Interviewer: How does a helical binder grip a site on Ecp4, from the Mycosphaerellaceae, where greasy side chains, charges and exposed backbone are scattered across loops and strands?

The target sequence is: MQIPTSLLALTATLTFAVADPSFRFSEYGNGDTTCSPDNLISPSVSIDDGFGGCKQFPANTNSVQYALLEGSRAGCIVKLFTNNACNESADSEHVPAVGETKCQPPIGGGWQSVQVTCP

The starting minibinder, of 80 residues, is: MSIRQELREEDQWFRRKIRQYRQFIRQTRGALRQVRRRGDSPLEEALLEEELRILQDVYRRLQREFRQFQRERRRILRQL

This is the structural model for those sequences.
Amino acid sequence: MQIPTSLLALTATLTFAVADPSFRFSEYGNGDTTCSPDNLISPSVSIDDGFGGCKQFPANTNSVQYALLEGSRAGCIVKLFTNNACNESADSEHVPAVGETKCQPPIGGGWQSVQVTCP
Amino acid sequence: MSIRQELREEDQWFRRKIRQYRQFIRQTRGALRQVRRRGDSPLEEALLEEELRILQDVYRRLQREFRQFQRERRRILRQL
Repeated sequence: MQIPTSLLALTATLTFAVADPSFRFSEYGNGDTTCSPDNLISPSVSIDDGFGGCKQFPANTNSVQYALLEGSRAGCIVKLFTNNACNESADSEHVPAVGETKCQPPIGGGWQSVQVTCP
Repeated sequence: MSIRQELREEDQWFRRKIRQYRQFIRQTRGALRQVRRRGDSPLEEALLEEELRILQDVYRRLQREFRQFQRERRRILRQL
């Protein structure tokens, strides 16, 4: 009776394979406020482990653009901070829809860190 | 800072930027190949394709401006 147990384990595993949120982030410098392609600091990066950890942007970052990619769970909060340690309350919070691309203009000297939290 | 030193620093800046953008293009092409192979995100594919076009346009502009700068640098140094 080995096959029925293996099928149940495979079924349970597939049920738990819900994709984590996957984002593509781009950072813009030179005083950018509109996510102008001419002000891109570096190649965009994919972030797909967005579960409470604090991620730092390059120090010269002003505006940030992000996209919540297909296959991601919905309902995650993108929290942006003007400090580099995700300290205190976020200076911007947004819950993107799957497939949404958003340009976030800077506050103060610019965005320094991001934390994605999912309820 | 002297004019000669300023021209040397500008030359170094161009060379650094051109190398940097060549690396950016290489990285973006690699990312695009991976996304196309997975085939699970038309959005990510479109974003990388647009980014690649932008990076290539900047790279070509940098190369053109560097050639113009080199001609002007030579002209200025002859007048000194």

Designer: It has to cover nonpolar surface while finding partners for the polar groups it buries. The structures and binding effects here are all model predictions, and experiments might show otherwise.

At the start, the binder's first helix lays Phe24 against target Ser42 and Pro43. On its second helix, Glu44 forms a salt bridge with target Arg24, Leu48 rests against that same arginine, and Glu51 hydrogen-bonds to target Ser44. Each candidate is made from the best design so far, the incumbent, and compared with it.

Interviewer: Do F24L and E44D undermine what the starting design already does well?

Designer: Yes, predicted binding falls sharply. The candidate has no reliable placement on the target. Leucine offers target Pro43 less surface than a ring, and the shorter aspartate may struggle to reach target Arg24. Either mutation could be responsible.

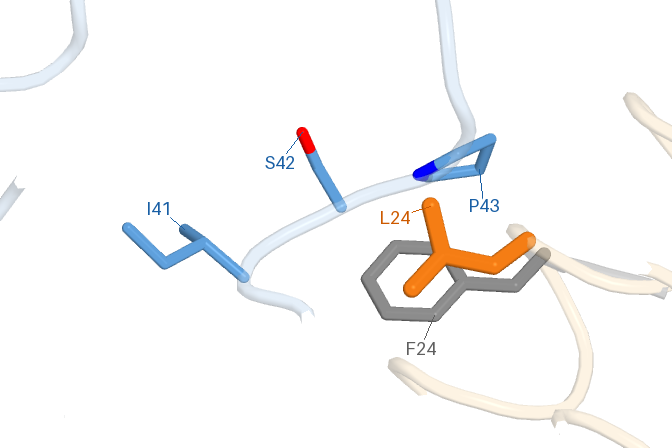
F24L overlaid on the incumbent's pose near target Ile41, Ser42 and Pro43, with the old side chain gray, the new one orange and target residues blue. In every panel, a dashed line is a polar contact in that particular model; the text counts only contacts that most of the models share.

Interviewer: Is L48F worth making?

Designer: Probably not, as a large drop in binding is predicted. Binder Leu48 lies against target Arg24, and with phenylalanine there, no convincing complex emerges. A rigid ring may be too bulky for the space beside the arginine.

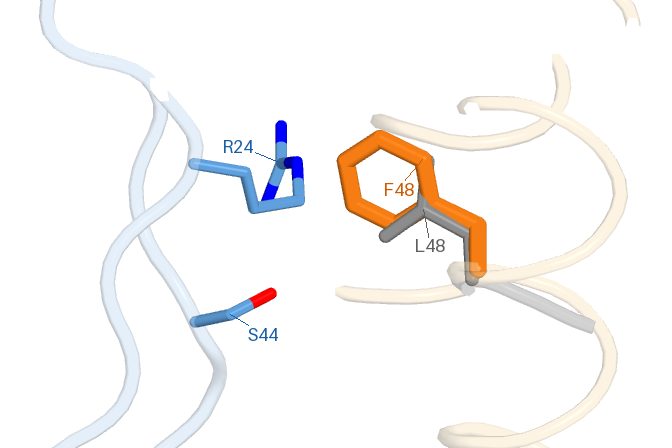
L48F overlaid on the incumbent's pose, beside target Arg24 and Ser44.

Interviewer: With F24E and L48F together, would the binder hold on more firmly?

Designer: No, far less firmly in the model, which finds no dependable pose. Glutamate puts a charge where a ring covered target Ser42 and Pro43. But L48F is already damaging alone, so this says little about F24E.

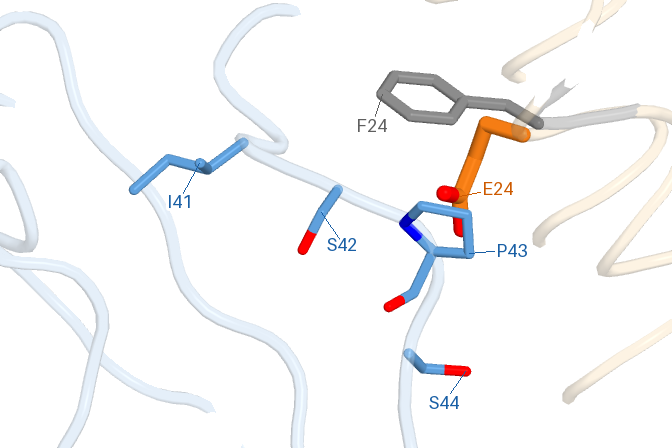
F24E on the incumbent's pose, with target Ile41 through Ser44.

Interviewer: Do E44R and E51T make it bind better?

Designer: No, it is predicted to bind much worse, with no clear docking position. E44R turns the partner of target Arg24 into a like charge, while threonine is probably too short to keep binder Glu51's hydrogen bonds to target Ser44. Their effects cannot be separated here.

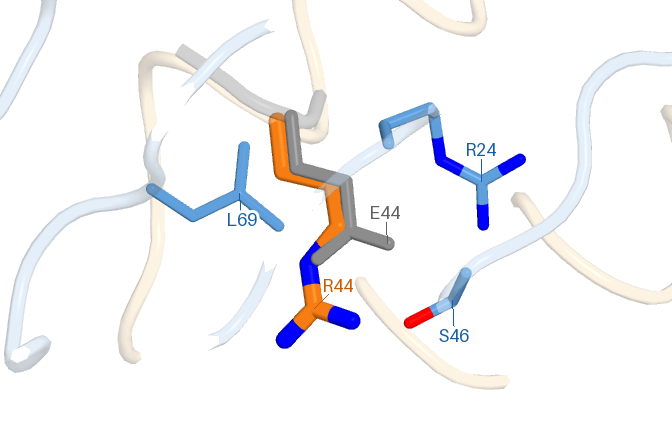
E44R on the incumbent's pose, near target Arg24, Ser46 and Leu69.

Interviewer: Is L47V tolerated without loss of affinity?

Designer: Yes, and predicted affinity improves greatly. On the second helix, binder Leu47 only grazes target Ala67, whereas valine sits against target Leu69. Elsewhere, binder Tyr21 gains a hydrogen bond to the backbone of target Pro37, and binder Phe24 reaches target Leu40 and Ile41. Binder Leu43 loses its backbone hydrogen bond to target Glu70, and binder Glu51 leaves target Leu40. The changed shape may let both helices settle better. This candidate becomes the incumbent.

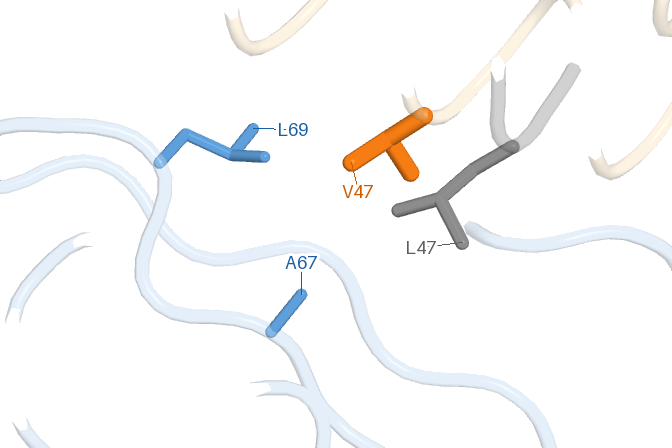
L47V beside target Ala67 and Leu69.

Interviewer: Do A31E and V47F undermine that?

Designer: No, they build on it, with a predicted gain in binding. On the first helix, binder Ala31 hardly reaches target Arg24, but glutamate makes a salt bridge with it. Binder Phe47 keeps target Leu69 and spreads across target Arg24, Ser44 and Ala67, though binder Leu43 loses target Gly99. Charge pairing and broader packing could each help, and both mutations carry forward in the new incumbent.

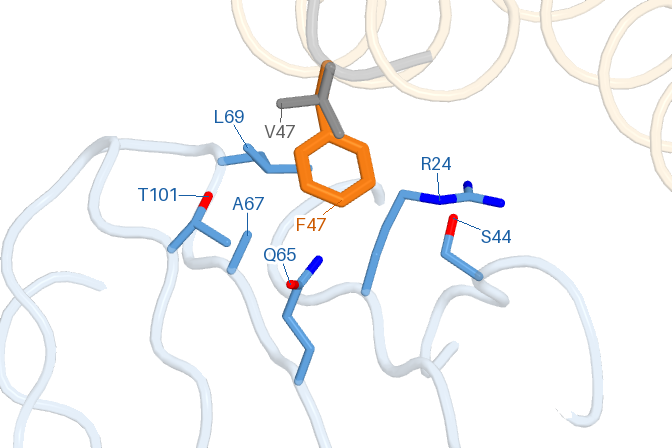
V47F among target Arg24, Ser44, Ala67 and Leu69.

Interviewer: What about E31F? Is it worthwhile?

Designer: Probably not, since binding is expected to fall steeply. Phenylalanine cannot replace the salt bridge to target Arg24, and the binder's placement becomes uncertain. As a lone mutation, it suggests that this position suits an acid much better than a large nonpolar ring.

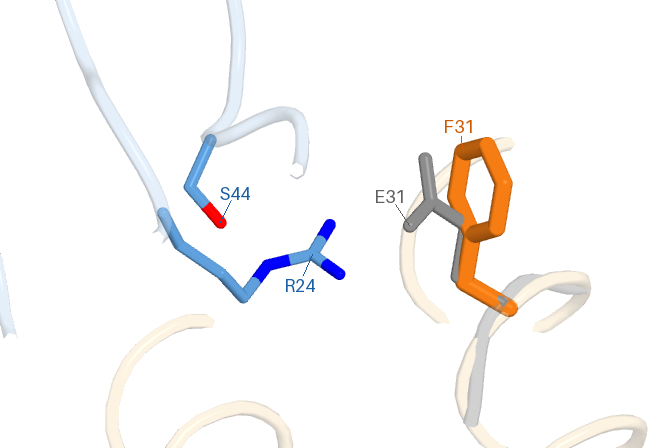
E31F overlaid on the incumbent's pose, near target Arg24 and Ser44.

Interviewer: Would F24N with R61K give a firmer hold?

Designer: No, a much weaker one is predicted. Binder Phe24 covers target Leu40, Ser42 and Pro43, while the small, polar asparagine merely brushes that serine. On the second helix, binder Arg61 has a salt bridge to target Asp38, which lysine fails to keep despite its charge. The binder shifts, gaining contacts around target Glu70 and Gly99 while its Phe47 leaves target Ser44 and Leu69. Both mutations may contribute.

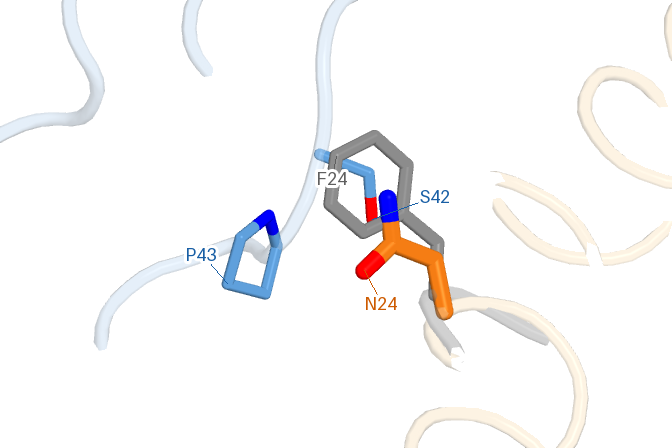
F24N near target Ser42 and Pro43, with the incumbent laid onto the candidate's pose.

Interviewer: Does L55Y improve binding?

Designer: No, computed binding is worse. Binder Leu55, on the second helix, scarcely meets target Leu40, and tyrosine does press against both that leucine and target Pro43. However, binder Phe47 loses target Ser44, binder Glu51 loses its hydrogen bond to that serine's backbone, and binder Val58 leaves target Pro37. The added bulk seems to buy local contact at its neighbours' expense.

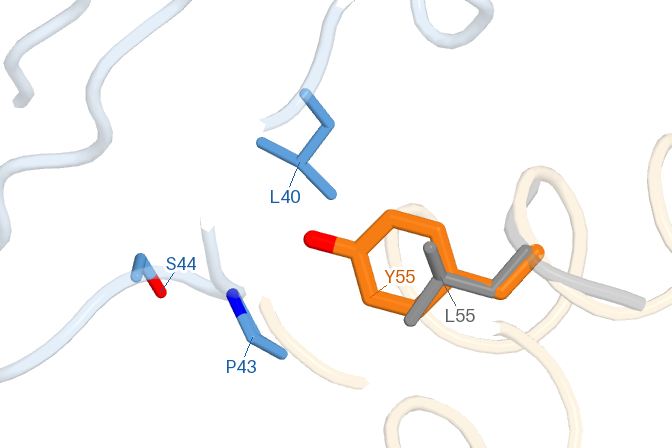
L55Y with target Leu40, Pro43 and Ser44.

Interviewer: Are Y21I and E31Y tolerated together?

Designer: No, much of the predicted affinity is lost, and no trustworthy pose remains. Binder Tyr21 hydrogen-bonds to the backbone of target Pro37 and Asp38, which an isoleucine side chain cannot do. E31Y also removes a charge paired with target Arg24. Either loss could matter.

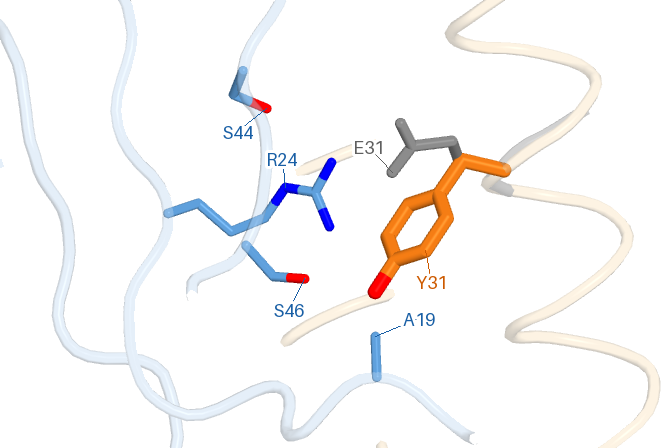
E31Y on the incumbent's pose, near target Ala19, Arg24, Ser44 and Ser46.

Interviewer: Does L48V undercut the incumbent?

Designer: No, it keeps pace in predicted binding. Valine still lies against target Arg24, so a somewhat smaller aliphatic group appears sufficient. Other contacts trade off: binder Ser41 hydrogen-bonds to the backbone of target Leu69 and binder Glu51 meets target Pro43, while binder Phe47 loses target Ser44 and binder Val58 loses target Pro37. The incumbent stays.

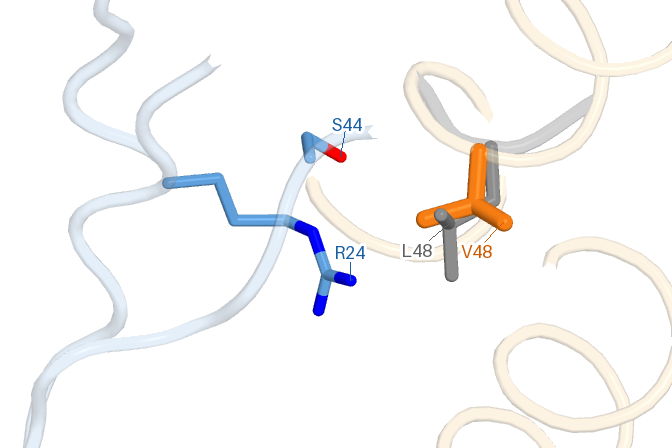
L48V beside target Arg24 and Ser44.

Interviewer: Is it worth combining F47L with L55Y?

Designer: Probably not, as predicted binding drops a long way. Binder Leu47 keeps only target Arg24 from the patch the ring covered. Binder Tyr55 meets target Leu40 and Pro43 and hydrogen-bonds to the backbone of target Ser42, evidently without compensating. L55Y alone costs less, which suggests that losing the ring adds to the damage.

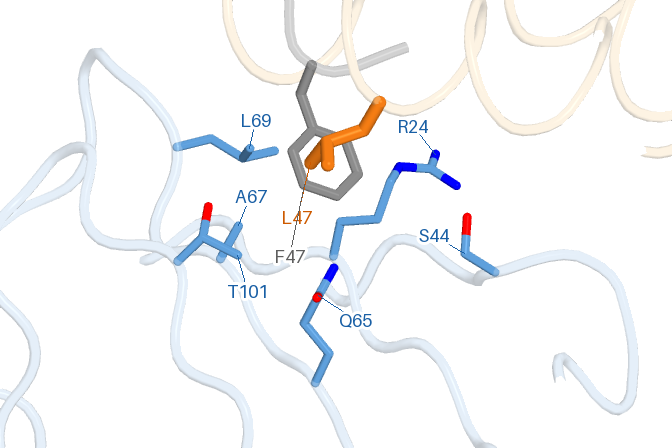
F47L among target Arg24, Ser44, Ala67 and Leu69.

Interviewer: If the binder carried Q20R and S41A, would it grip more firmly?

Designer: No, about as firmly as before, by prediction. Binder Gln20, on the first helix, has no lasting contact, whereas arginine hydrogen-bonds to the backbone of target Leu40 and Ile41. In the binder's loop, Ser41 skims target Leu69, and alanine rests on target Glu70. Further backbone hydrogen bonds appear elsewhere, so the contacts do not explain the lack of gain. Neither mutation is kept.

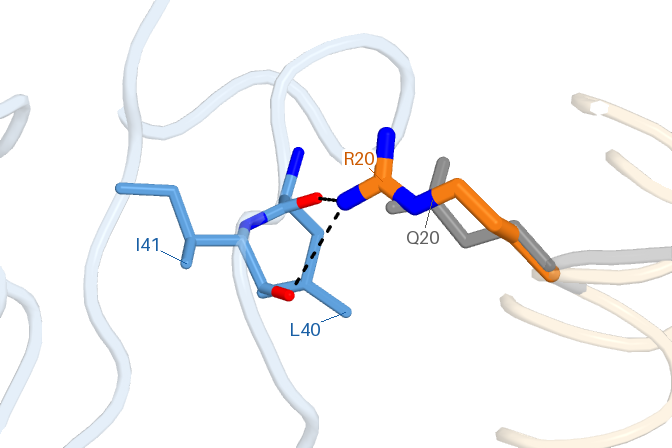
Q20R with target Leu40 and Ile41.

Interviewer: Does F24P make it bind better?

Designer: No, modelled binding is far worse, without a credible bound arrangement. Proline removes the ring that covers target Leu40, Ser42 and Pro43. It also lacks the backbone NH that a helix uses for hydrogen bonding, so the cause could be lost packing, a distorted first helix, or both.

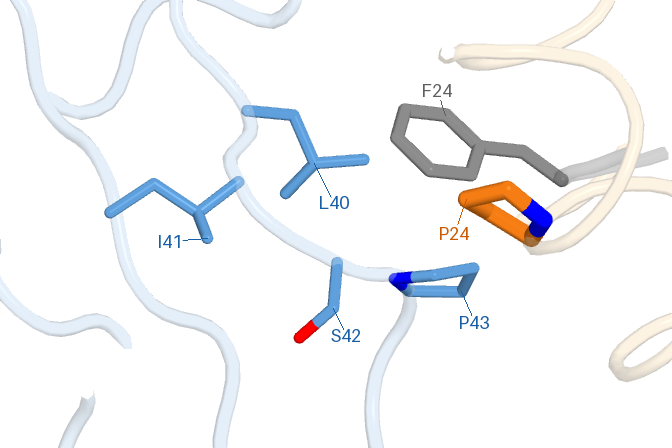
F24P overlaid on the incumbent's pose, with target Leu40 through Pro43.

Interviewer: Can the binder take Q12R without losing affinity?

Designer: Yes, with predicted affinity about unchanged. Neither glutamine nor arginine at this first-helix position makes a persistent contact with the target, which probably explains why the extra charge matters so little. The incumbent is retained.

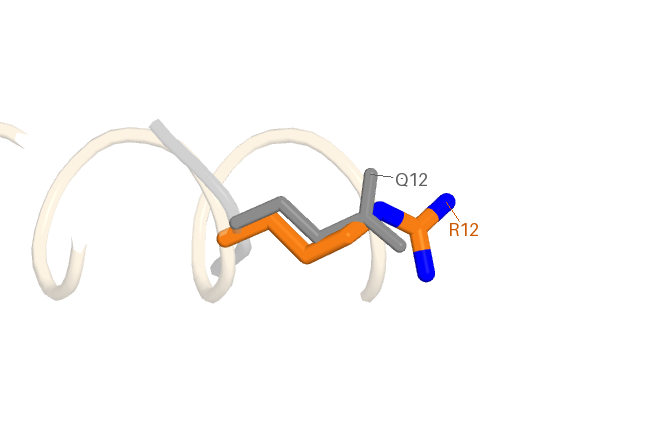
Q12R, with no target residue close enough to be drawn.

Interviewer: Do E31D and R61W undermine the incumbent's hold?

Designer: Yes, severely, according to the prediction. The salt bridges from these positions to target Arg24 and Asp38 both vanish, the binder moves, and its Phe24 loses target Ser42. Aspartate keeps the charge but may lack the reach, and tryptophan has no charge to offer. The blame cannot be assigned to just one.

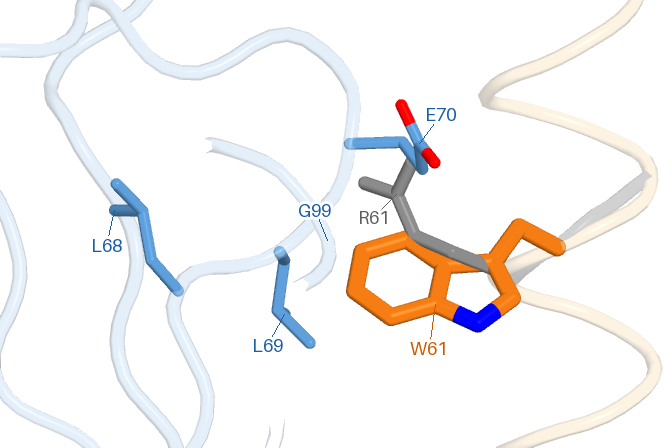
R61W near target Leu68, Leu69, Glu70 and Gly99, with the incumbent laid onto the candidate's pose.

Interviewer: Would L48A with R61I be worthwhile?

Designer: Probably not, because a large loss of binding is predicted and the pose is left unresolved. Alanine offers little surface to target Arg24, and isoleucine cannot pair with target Asp38. Alanine may be too small where valine suffices, but the second mutation leaves that open.

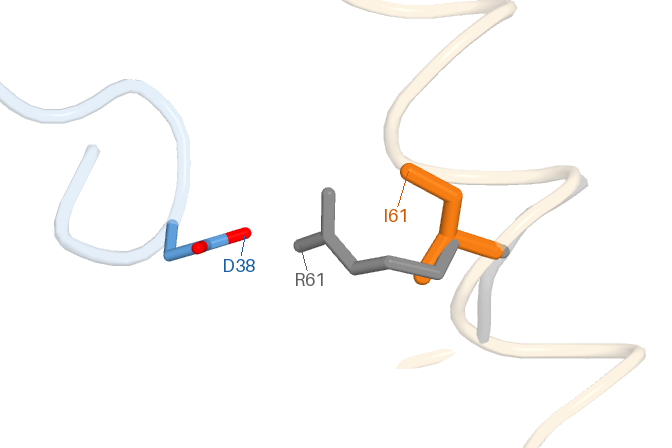
R61I on the incumbent's pose, beside target Asp38.

Interviewer: With E31Y and E51I, would the target be held more firmly?

Designer: No, far less firmly in the prediction, and no well-defined complex forms. Tyrosine gives up the salt bridge to target Arg24, while isoleucine cannot supply the hydrogen bonds to the side chain and backbone of target Ser44. Both plausibly leave polar groups without partners.

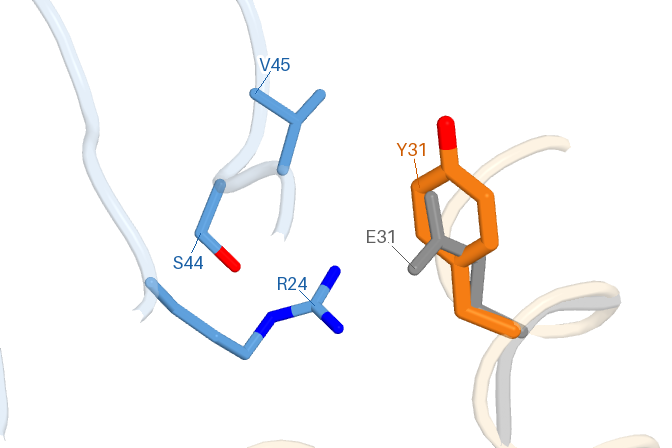
E31Y on the incumbent's pose, near target Arg24, Ser44 and Val45.

Interviewer: Which design comes out best overall?

Designer: The one made by A31E and V47F, with far better predicted binding than the start and a confidently modelled interface. Its net mutations are A31E and L47F.

Its sequence is: MSIRQELREEDQWFRRKIRQYRQFIRQTRGELRQVRRRGDSPLEEAFLEEELRILQDVYRRLQREFRQFQRERRRILRQL

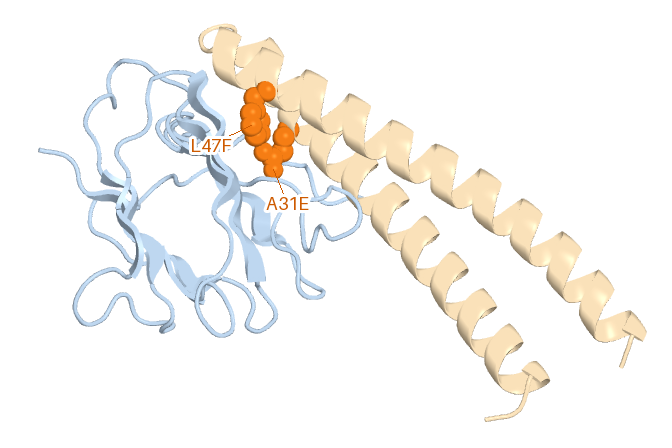
The whole final complex, with the target pale blue, the binder pale orange and the side chains changed by A31E and L47F as orange spheres.

Interviewer: So what does this target want from a binder?

Designer: The predictions favor surrounding target Arg24, with glutamates at binder positions 31 and 44 for its charge and a medium aliphatic side chain, leucine or valine, at 48. At binder position 47 they favor a side chain that engages target Leu69, as valine and phenylalanine do and leucine does not. The ring also covers target Arg24, Ser44 and Ala67.

Along the target loop, the favored design lays binder Phe24 over target Leu40, Ser42 and Pro43, and binder Ile54 and Val58 against target Pro37. Binder Tyr21 hydrogen-bonds to the loop's backbone, binder Glu51 to target Ser44, and binder Arg61 pairs with target Asp38. The case for binder positions 21, 44, 51 and 61 is less certain, because each changes only alongside another mutation.

The predictions argue against aromatic rings at binder positions 31, 48 and 55, proline at 24, and combinations that shorten or remove the charged partners. They also caution against judging a mutation by its new contacts alone, since these can bring no gain or come at the cost of contacts elsewhere.